The starting design is a 63-residue minibinder that lays its second and third helices against YsnE, a putative bacterial N-acetyltransferase.

Target sequence: MNKPFTVMEVTNEKTSIDIIKQLFLEYAQSLNFSLCFQNFQKELDELPGVYSPPKGLLYLALVNGKPAGCIALKPLKDQICEMKRLYVRPEFRGLGIGKGLAIHLISRAKELGYHKMRLDTISTMKEAITLYRSLGFYEIEPYYNNPVEGAHFMEMNLIG

Starting binder: SEEEFERLKEELKKRIEDPEKRERFEEFFDKRRRVIVKNAGGKSLEEMLEELRKWAELLIKVL

Structure prediction before any mutation:
């Protein structure tokens, strides 16, 4: 299958931002955010926020014009960035959207001059971990306190 | 009880006119309810309902 989806950059247009908020909420819905609710609400209210140009990125995947998934990038310290909020709606899974969004984000992170990309994920998400390893991510020690049990922290080099 | 969660769901659902958006709201509400109940610990029913309302209202704001 060639490319059953397209990728669109989201900046500050209201309709696109509202779609991103919906997808972020769907991403969050199976997680226990009771301790993080205020921070999550602030993130949504400020969108595109830390994901804004020129140092951040926010993408929407579309299938026949329908919102299918999202991914974001925010800056960390020392020319390191972080991949955040990779989510694909269940009805659109199996089309390579998650991999496509990740590859697109990595390519753009290199163009922005980042040296490393980090992420955290949950150990029970074996498909996601397998994908990240295939893209060049390796496991690292935690770089922040993530209260979610089973959190994995990963990193990849963007230089080379 | 389940009746109080259903009452909250129906109350908030009335604020959504579009049937497709209502369906997305119901899915979200039901899944978030399950997460909150599963992780309740010592929370009262009132505390769980307040938490669920906060999440549900955040979704309604952007639907």
């Amino acid at each position: 299958m060639n490319k059953p989806f397209t990728v669109m950059e989201v900046t500050n247009e209201k309709t696109s931002i509202d779609i991103i908020k919906q997808l972020f909420l769907e991403y969050a819905q199976s997680l226990n955010f009771s301790l993080c609710f205020q921070n999550f609400q602030k993130e949504l209210d400020e969108l595109p926020g830390v994901y804004s140009p020129p140092k951040g990125l926010l993408y929407l995947a579309l299938v026949n014009g329908k919102p299918a998934g999202c991914i974001a990038l925010k800056p960390l310290k020392d020319q390191i960035c972080e991949m955040k909020r990779l989510y694909v709606r269940p009805e659109f899974r199996g089309l390579g959207i998650g991999k496509g969004l990740a590859i697109h984000l990595i390519s753009r992170a290199k163009e922005l001059g980042y040296h490393k990309m980090r992420l955290d994920t949950i150990s029970t998400m074996k498909e996601a971990i397998t994908l990240y390893r295939s893209l060049g991510f390796y496991e690292i020690e935690p770089y922040y306190n993530n209260p979610v049990e089973g959190a994995h922290f990963m990193e990849m080099n963007l230089i080379g | 009880s389940e009746e109080e969660f259903e009452r909250l769901k129906e109350e908030l659902k009335k604020r959504i006119e579009d049937p497709e958006k209502r369906e997305r709201f119901e899915e979200f509400f039901d899944k978030r309810r399950r997460v909150i109940v599963k992780n309740a610990g010592g929370k009262s029913l009132e505390e769980m309902l307040e938490e669920l309302r906060k999440w549900a209202e955040l979704l309604i704001k952007v639907l």

On binder helix 2, Arg24 forms a salt bridge with target Glu26, Phe28 rests on target Leu25 and Gln29, and Arg32 hydrogen-bonds to the target backbone. On helix 3, Trp55, Leu58 and Leu59 gather around target Leu25, with the first two also reaching target Phe37. All structures and changes in binding described here come from computation, and none has been checked by measurement.

Each step makes replacements in the current lead, meaning the best binder so far, and is compared with it.

With Phe28 to Trp and Lys31 to Leu, the predicted interface becomes neither stronger nor weaker. Trp28 trades packing on target Leu25 for a hydrogen bond to its backbone and leans on target Glu26 and Gln29. Leu31 touches target Gln29 as the lysine does. The larger ring seems tolerated, but the starting design remains the current lead.

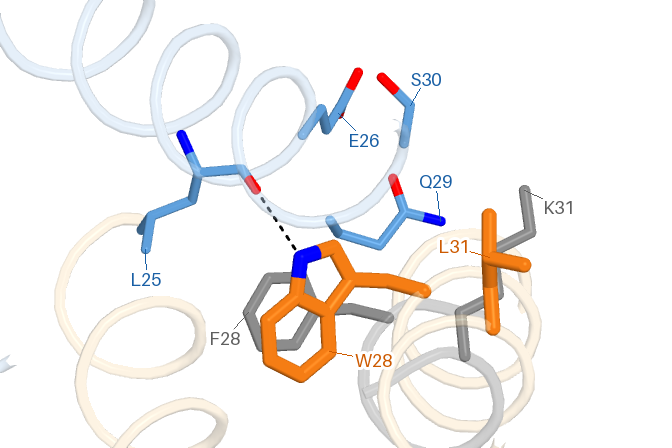
Phe28 to Trp and Lys31 to Leu near target Leu25, Glu26 and Gln29, with old side chains gray, new ones orange and target residues blue. Throughout, dashed lines are the polar contacts of just the one model drawn; the description keeps to bonds found in a majority of the models.

In the model, Phe28 to Val with Lys54 to Phe appears to compromise binding severely. The original residues lie against target Leu25 and Gln29, and target Phe37, respectively. The variant finds no reliable placement, so the two effects cannot be separated.

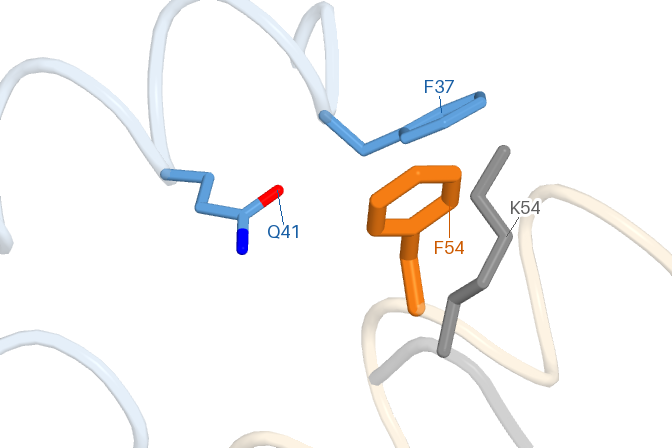
Lys54 to Phe beside target Phe37 and Gln41.

Glu27 to Gln is predicted to benefit binding, and is carried into the current lead. Either side chain only grazes target Gln29, so contacts do not explain the gain. Removing a negative charge in the neighbourhood of target Glu26 is one possible reason.

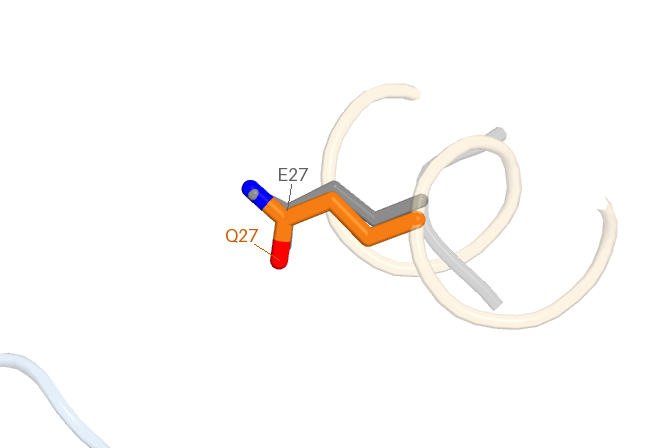
Glu27 to Gln, with no target residue near enough to draw.

As for Glu17 to Lys, the variant is expected to bind about as tightly as the current lead, and is not kept. This loop position makes no lasting contact with either charge, which probably explains the indifference.

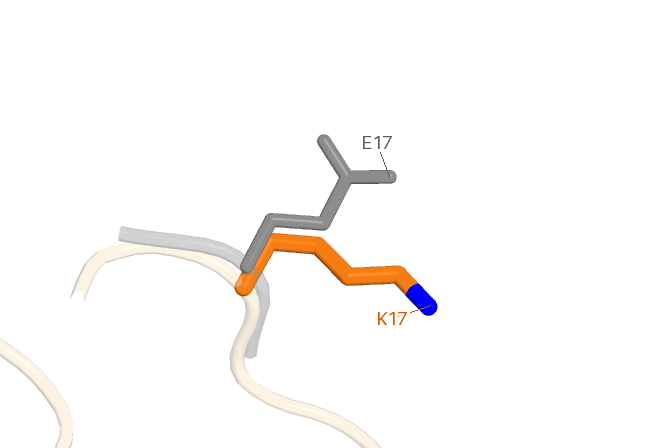
Glu17 to Lys, with no target residue within drawing range.

Phe28 to Tyr with Lys61 to Glu makes predicted binding weaker. Tyr28 stays on target Gln29, adding a backbone hydrogen bond, but leaves target Leu25, while binder Arg24 loses its bridge to target Glu91. Position 61 has no stable contact before or after, though a glutamate could be unwelcome near target Asp45, the lysine's partner in the starting design. Either replacement could be responsible.

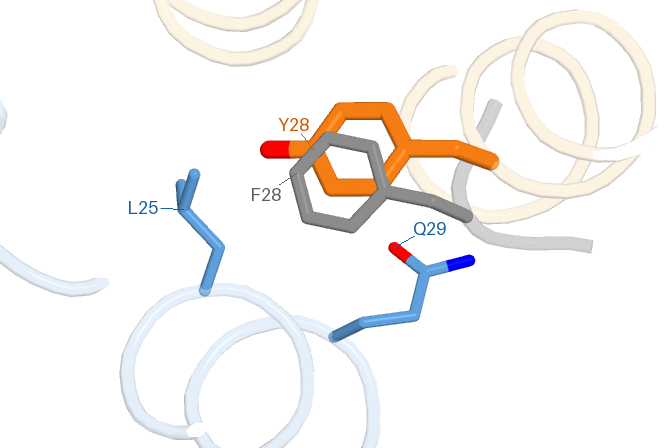
Phe28 to Tyr beside target Leu25 and Gln29.

Under Lys43 to Met and Leu59 to Met, the modelled interface weakens. Met59 still meets target Leu25, the binder loop loses its faint touch on target Ser34, and binder Val35 leaves target Asn32. Flexible methionine may fit less snugly than leucine, though these small changes do not settle the cause.

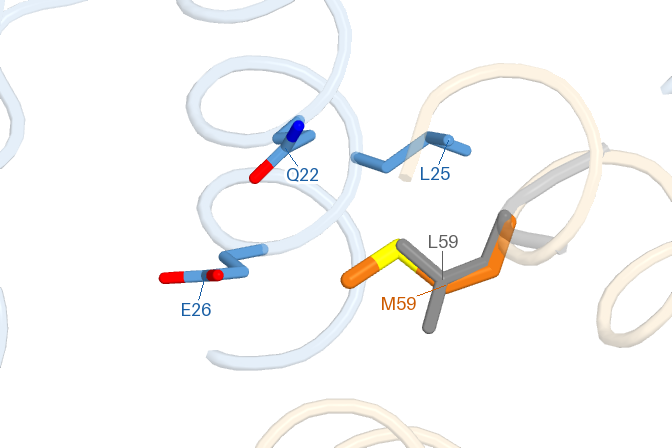
Leu59 to Met among target Gln22, Leu25 and Glu26.

By the calculation, Lys43 to Pro with Leu59 to Ile appears neutral, leaving the current lead in place. Ile59 preserves a branched hydrophobic contact with target Leu25. Pro43 also gives up target Ser34, suggesting that contact matters little. Binder Lys31 gains hydrogen bonds to target Gln29 and Asn32, perhaps offsetting the lost bridge from binder Arg24 to target Glu91.

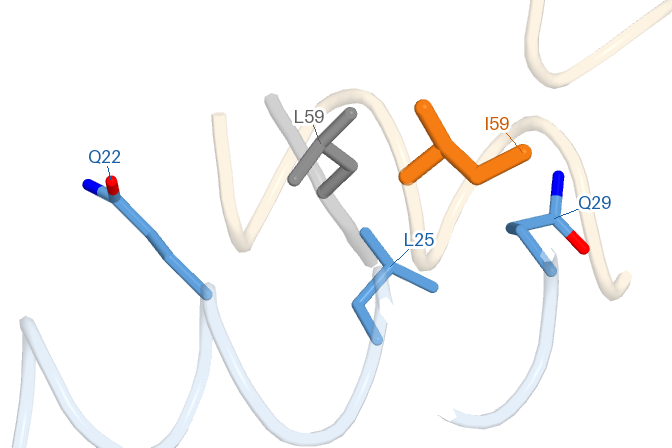
Leu59 to Ile near target Gln22, Leu25 and Gln29.

Leu58 to Ala with Leu59 to Arg is predicted to be highly detrimental, and yields no dependable pose. In the current lead, Leu58 spans target Leu25, Phe37, Gln41 and Leu44, and Leu59 also covers target Leu25. Shrinking one leucine and charging the other plausibly undoes this nonpolar core.

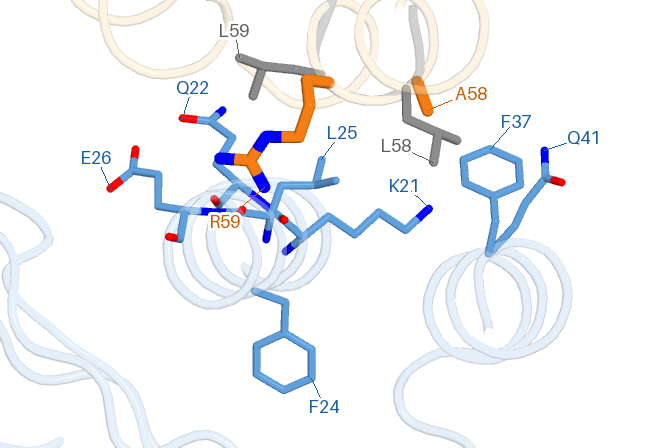
Leu58 to Ala and Leu59 to Arg, overlaid on the earlier pose, near target Leu25, Phe37 and Gln41.

With Lys31 to Gln and Glu51 to Ile, the binder is expected to hold the target far more loosely. Gln31 keeps the contact with target Gln29, but Ile51 cannot make the glutamate's hydrogen bond to target Ser34. Binder Arg24 also loses target Glu91, and binder Arg32 its bond to the backbone of target Leu31. These polar losses may add up, but neither replacement is tested alone.

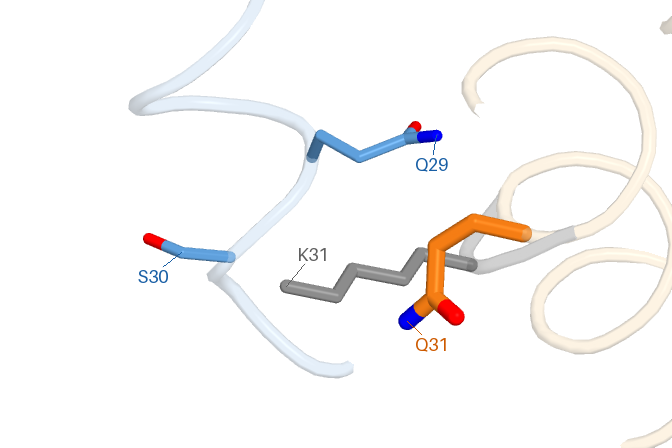
Lys31 to Gln beside target Gln29 and Ser30.

Leu58 to Ala with Leu63 to Ile makes computed binding much weaker, and the binder cannot be placed with confidence. Leu63 touches only target Gln22, and isoleucine is a conservative substitute. Suspicion therefore falls on Ala58, too short to fill the space between target Leu25, Phe37 and Leu44.

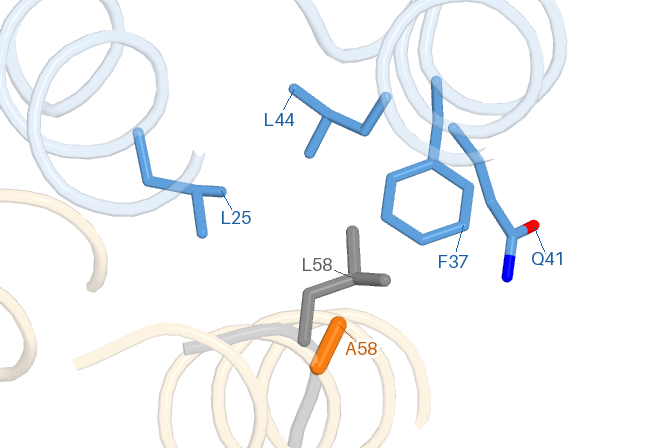
Leu58 to Ala, superimposed on the earlier pose, facing target Leu25, Phe37, Gln41 and Leu44.

Under Arg24 to Lys, the predicted interface becomes weaker. Arginine bridges target Glu26 and Glu91 while lying against target Arg89. Lysine loses these interactions yet stays near the positive charge of target Arg89. The broad guanidinium group seems to suit this mixed patch in a way that charge alone does not.

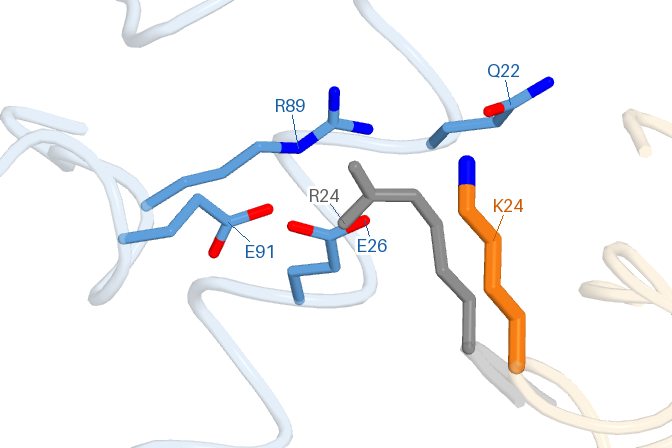
Arg24 to Lys among target Gln22, Glu26, Arg89 and Glu91.

In the model, Phe28 to Val alone appears to compromise binding badly. Valine touches target Glu26 and Gln29 but misses target Leu25. It offers much less surface than a ring and is less at home in a helix, both plausible costs. This replacement could by itself account for the earlier loss alongside Lys54 to Phe.

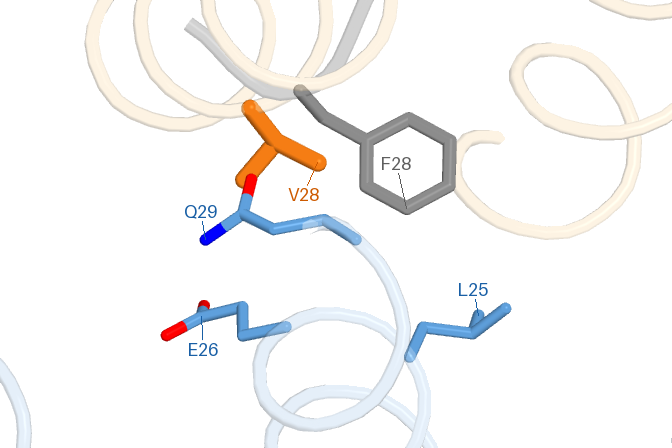
Phe28 to Val near target Leu25, Glu26 and Gln29.

Lys43 to Arg with Leu59 to Lys is predicted to be detrimental. Arg43 makes no persistent contact, and binder Arg24 loses its bridge to target Glu26. Lys59 still reaches target Leu25, but brings a charge to a nonpolar surface, which may be the greater cost.

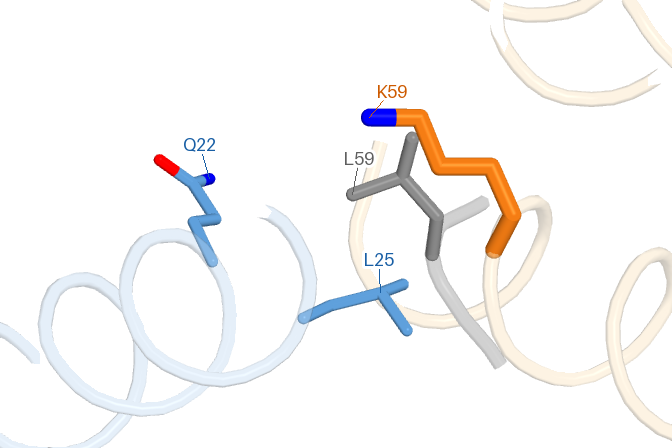
Leu59 to Lys beside target Gln22 and Leu25.

As for Arg32 to Phe with Lys38 to Glu, the variant is expected to bind more tightly, and becomes the current lead. Arginine's hydrogen bonds to the backbone of target Ala28 and Leu31 give way to a ring lying on target Leu25, Gln29 and Phe33. Binder Val35 and Ile36 also close onto target Phe33, while binder Arg24 loses its salt bridges. Position 38 stays clear of the target, so the enlarged hydrophobic patch is the likelier explanation.

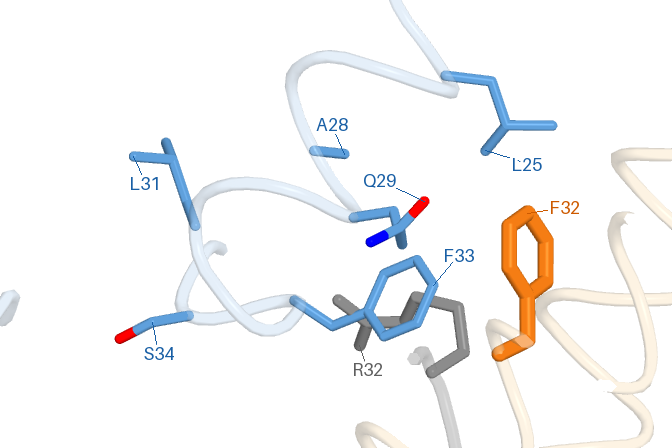
Arg32 to Phe near target Leu25, Ala28, Gln29 and Phe33.

Glu51 to Met makes predicted binding no different, and is not adopted. In this lead the glutamate no longer bonds to target Ser34 and merely brushes target Phe33. Methionine settles against that ring and binder Asn39 gains a hydrogen bond to target Asn32, but added contact need not bring added affinity.

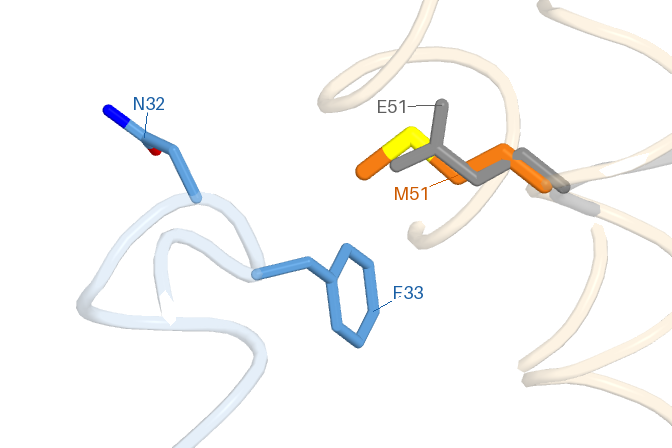
Glu51 to Met beside target Asn32 and Phe33.

Under Phe32 to Arg and Leu59 to Met, the modelled interface becomes weaker. Arg32 recovers its hydrogen bonds to the target backbone, but binder positions 32, 35 and 36 all release target Phe33. Met59 stays on target Leu25. This fits a preference for hydrophobic cover over those polar bonds, although methionine may share the blame.

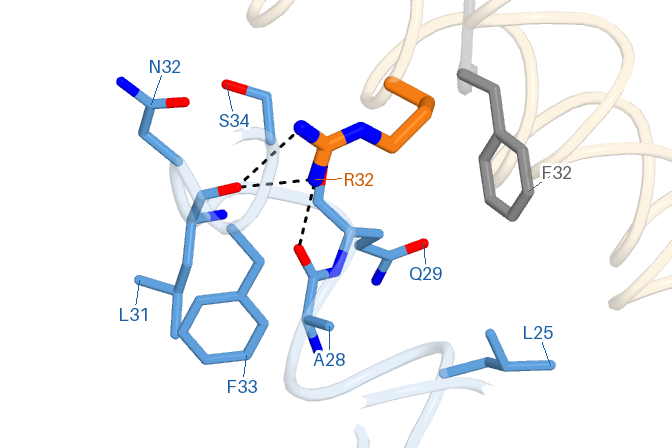
Phe32 to Arg near target Leu25, Ala28, Gln29, Leu31 and Phe33.

By the calculation, Glu23 to Lys with Phe28 to Tyr appears to boost binding, and both join the current lead. Since Phe32 arrived, the ring at 28 has rested on target Glu26, and the tyrosine hydroxyl can now hydrogen-bond to it. Lys23 makes no stable contact, though its charge may help from a distance. Tyrosine's earlier, poorer showing came with a different companion replacement and a different ring placement, so its value may depend on context.

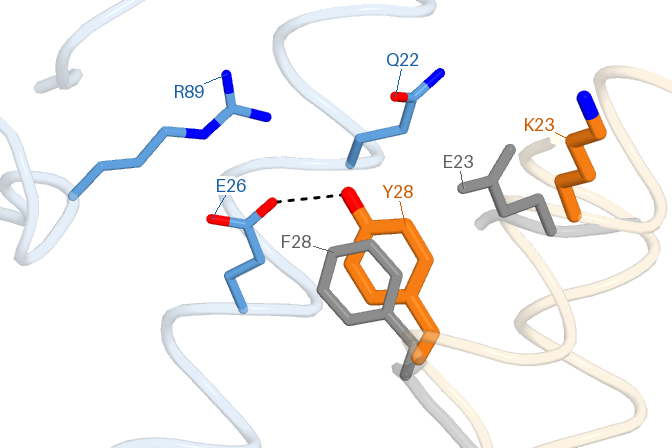
Phe28 to Tyr and Glu23 to Lys near target Gln22, Glu26 and Arg89.

Leu58 to Gln with Val62 to Tyr is predicted to be strongly detrimental, leaving no trustworthy pose. Glutamine would put a polar amide where leucine meets target Phe37, Phe40 and Leu44. Tyrosine may also crowd the spot where valine touches target Lys21.

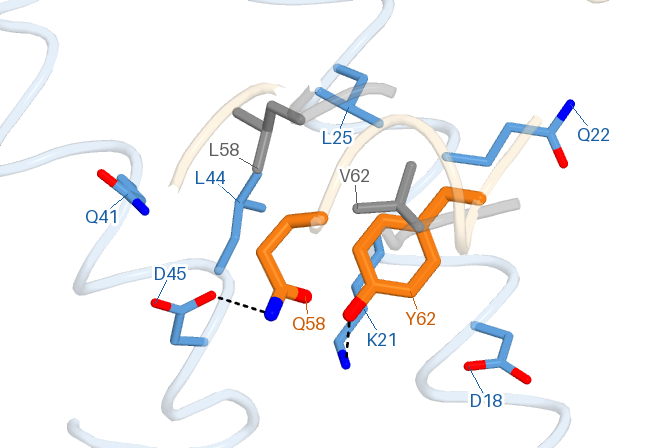
Val62 to Tyr and Leu58 to Gln near target Lys21, Leu25, Gln41 and Leu44.

With Phe32 to Ile, the binder is expected to hold the target much more loosely. Isoleucine keeps target Phe33 but falls short of target Leu25 and Gln29. Binder Ile36 slips off target Phe33, and binder Arg24 loses a hydrogen bond to target Gln22. Hydrophobicity alone seems insufficient, and the ring's reach and flat shape probably matter.

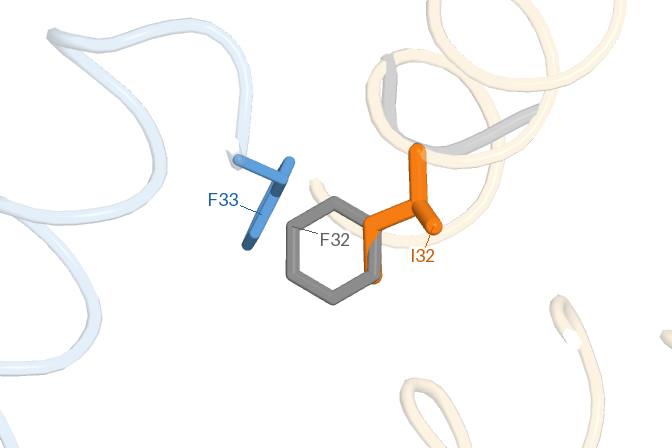
Phe32 to Ile beside target Phe33, with the old binder overlaid on the new pose.

The best design overall carries Glu23 to Lys, Glu27 to Gln, Phe28 to Tyr, Arg32 to Phe and Lys38 to Glu. Its predicted binding is far better than that of the starting design, and its interface is modelled with confidence.

Final binder: SEEEFERLKEELKKRIEDPEKRKRFEQYFDKFRRVIVENAGGKSLEEMLEELRKWAELLIKVL

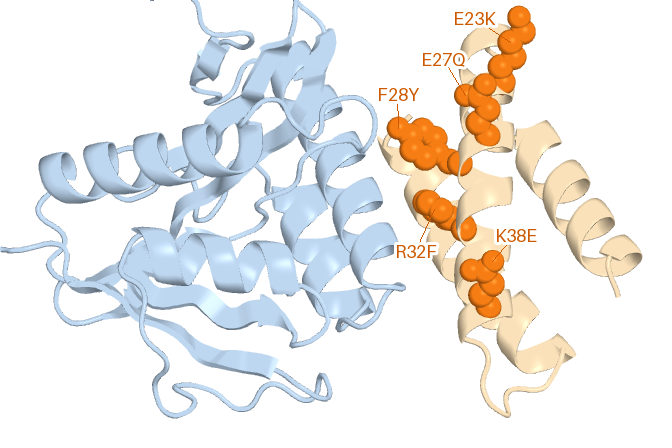
The whole final complex, with the target pale blue, the binder pale orange and side chains that differ from the start as orange spheres.

The predictions favor a binder that covers the target's nonpolar surface from Leu25 through Phe33 to Phe37, Phe40 and Leu44. On helix 3, Trp55, which is never varied, spans much of it, with Leu58 beside it, a branched hydrophobic residue at 59 and Val62 at the edge. On helix 2, they favor Phe32, supported by Val35 and Ile36 on target Phe33, and an aromatic ring at 28, with tyrosine suitable when it can bond to target Glu26. At the polar rim, arginine is preferred to lysine at 24, and glutamine to glutamate at 27.

The clearest things to avoid are valine at 28 and isoleucine at 32. Small or polar residues at 58, and methionine or a positive charge at 59, also accompany predicted losses, though only in paired replacements.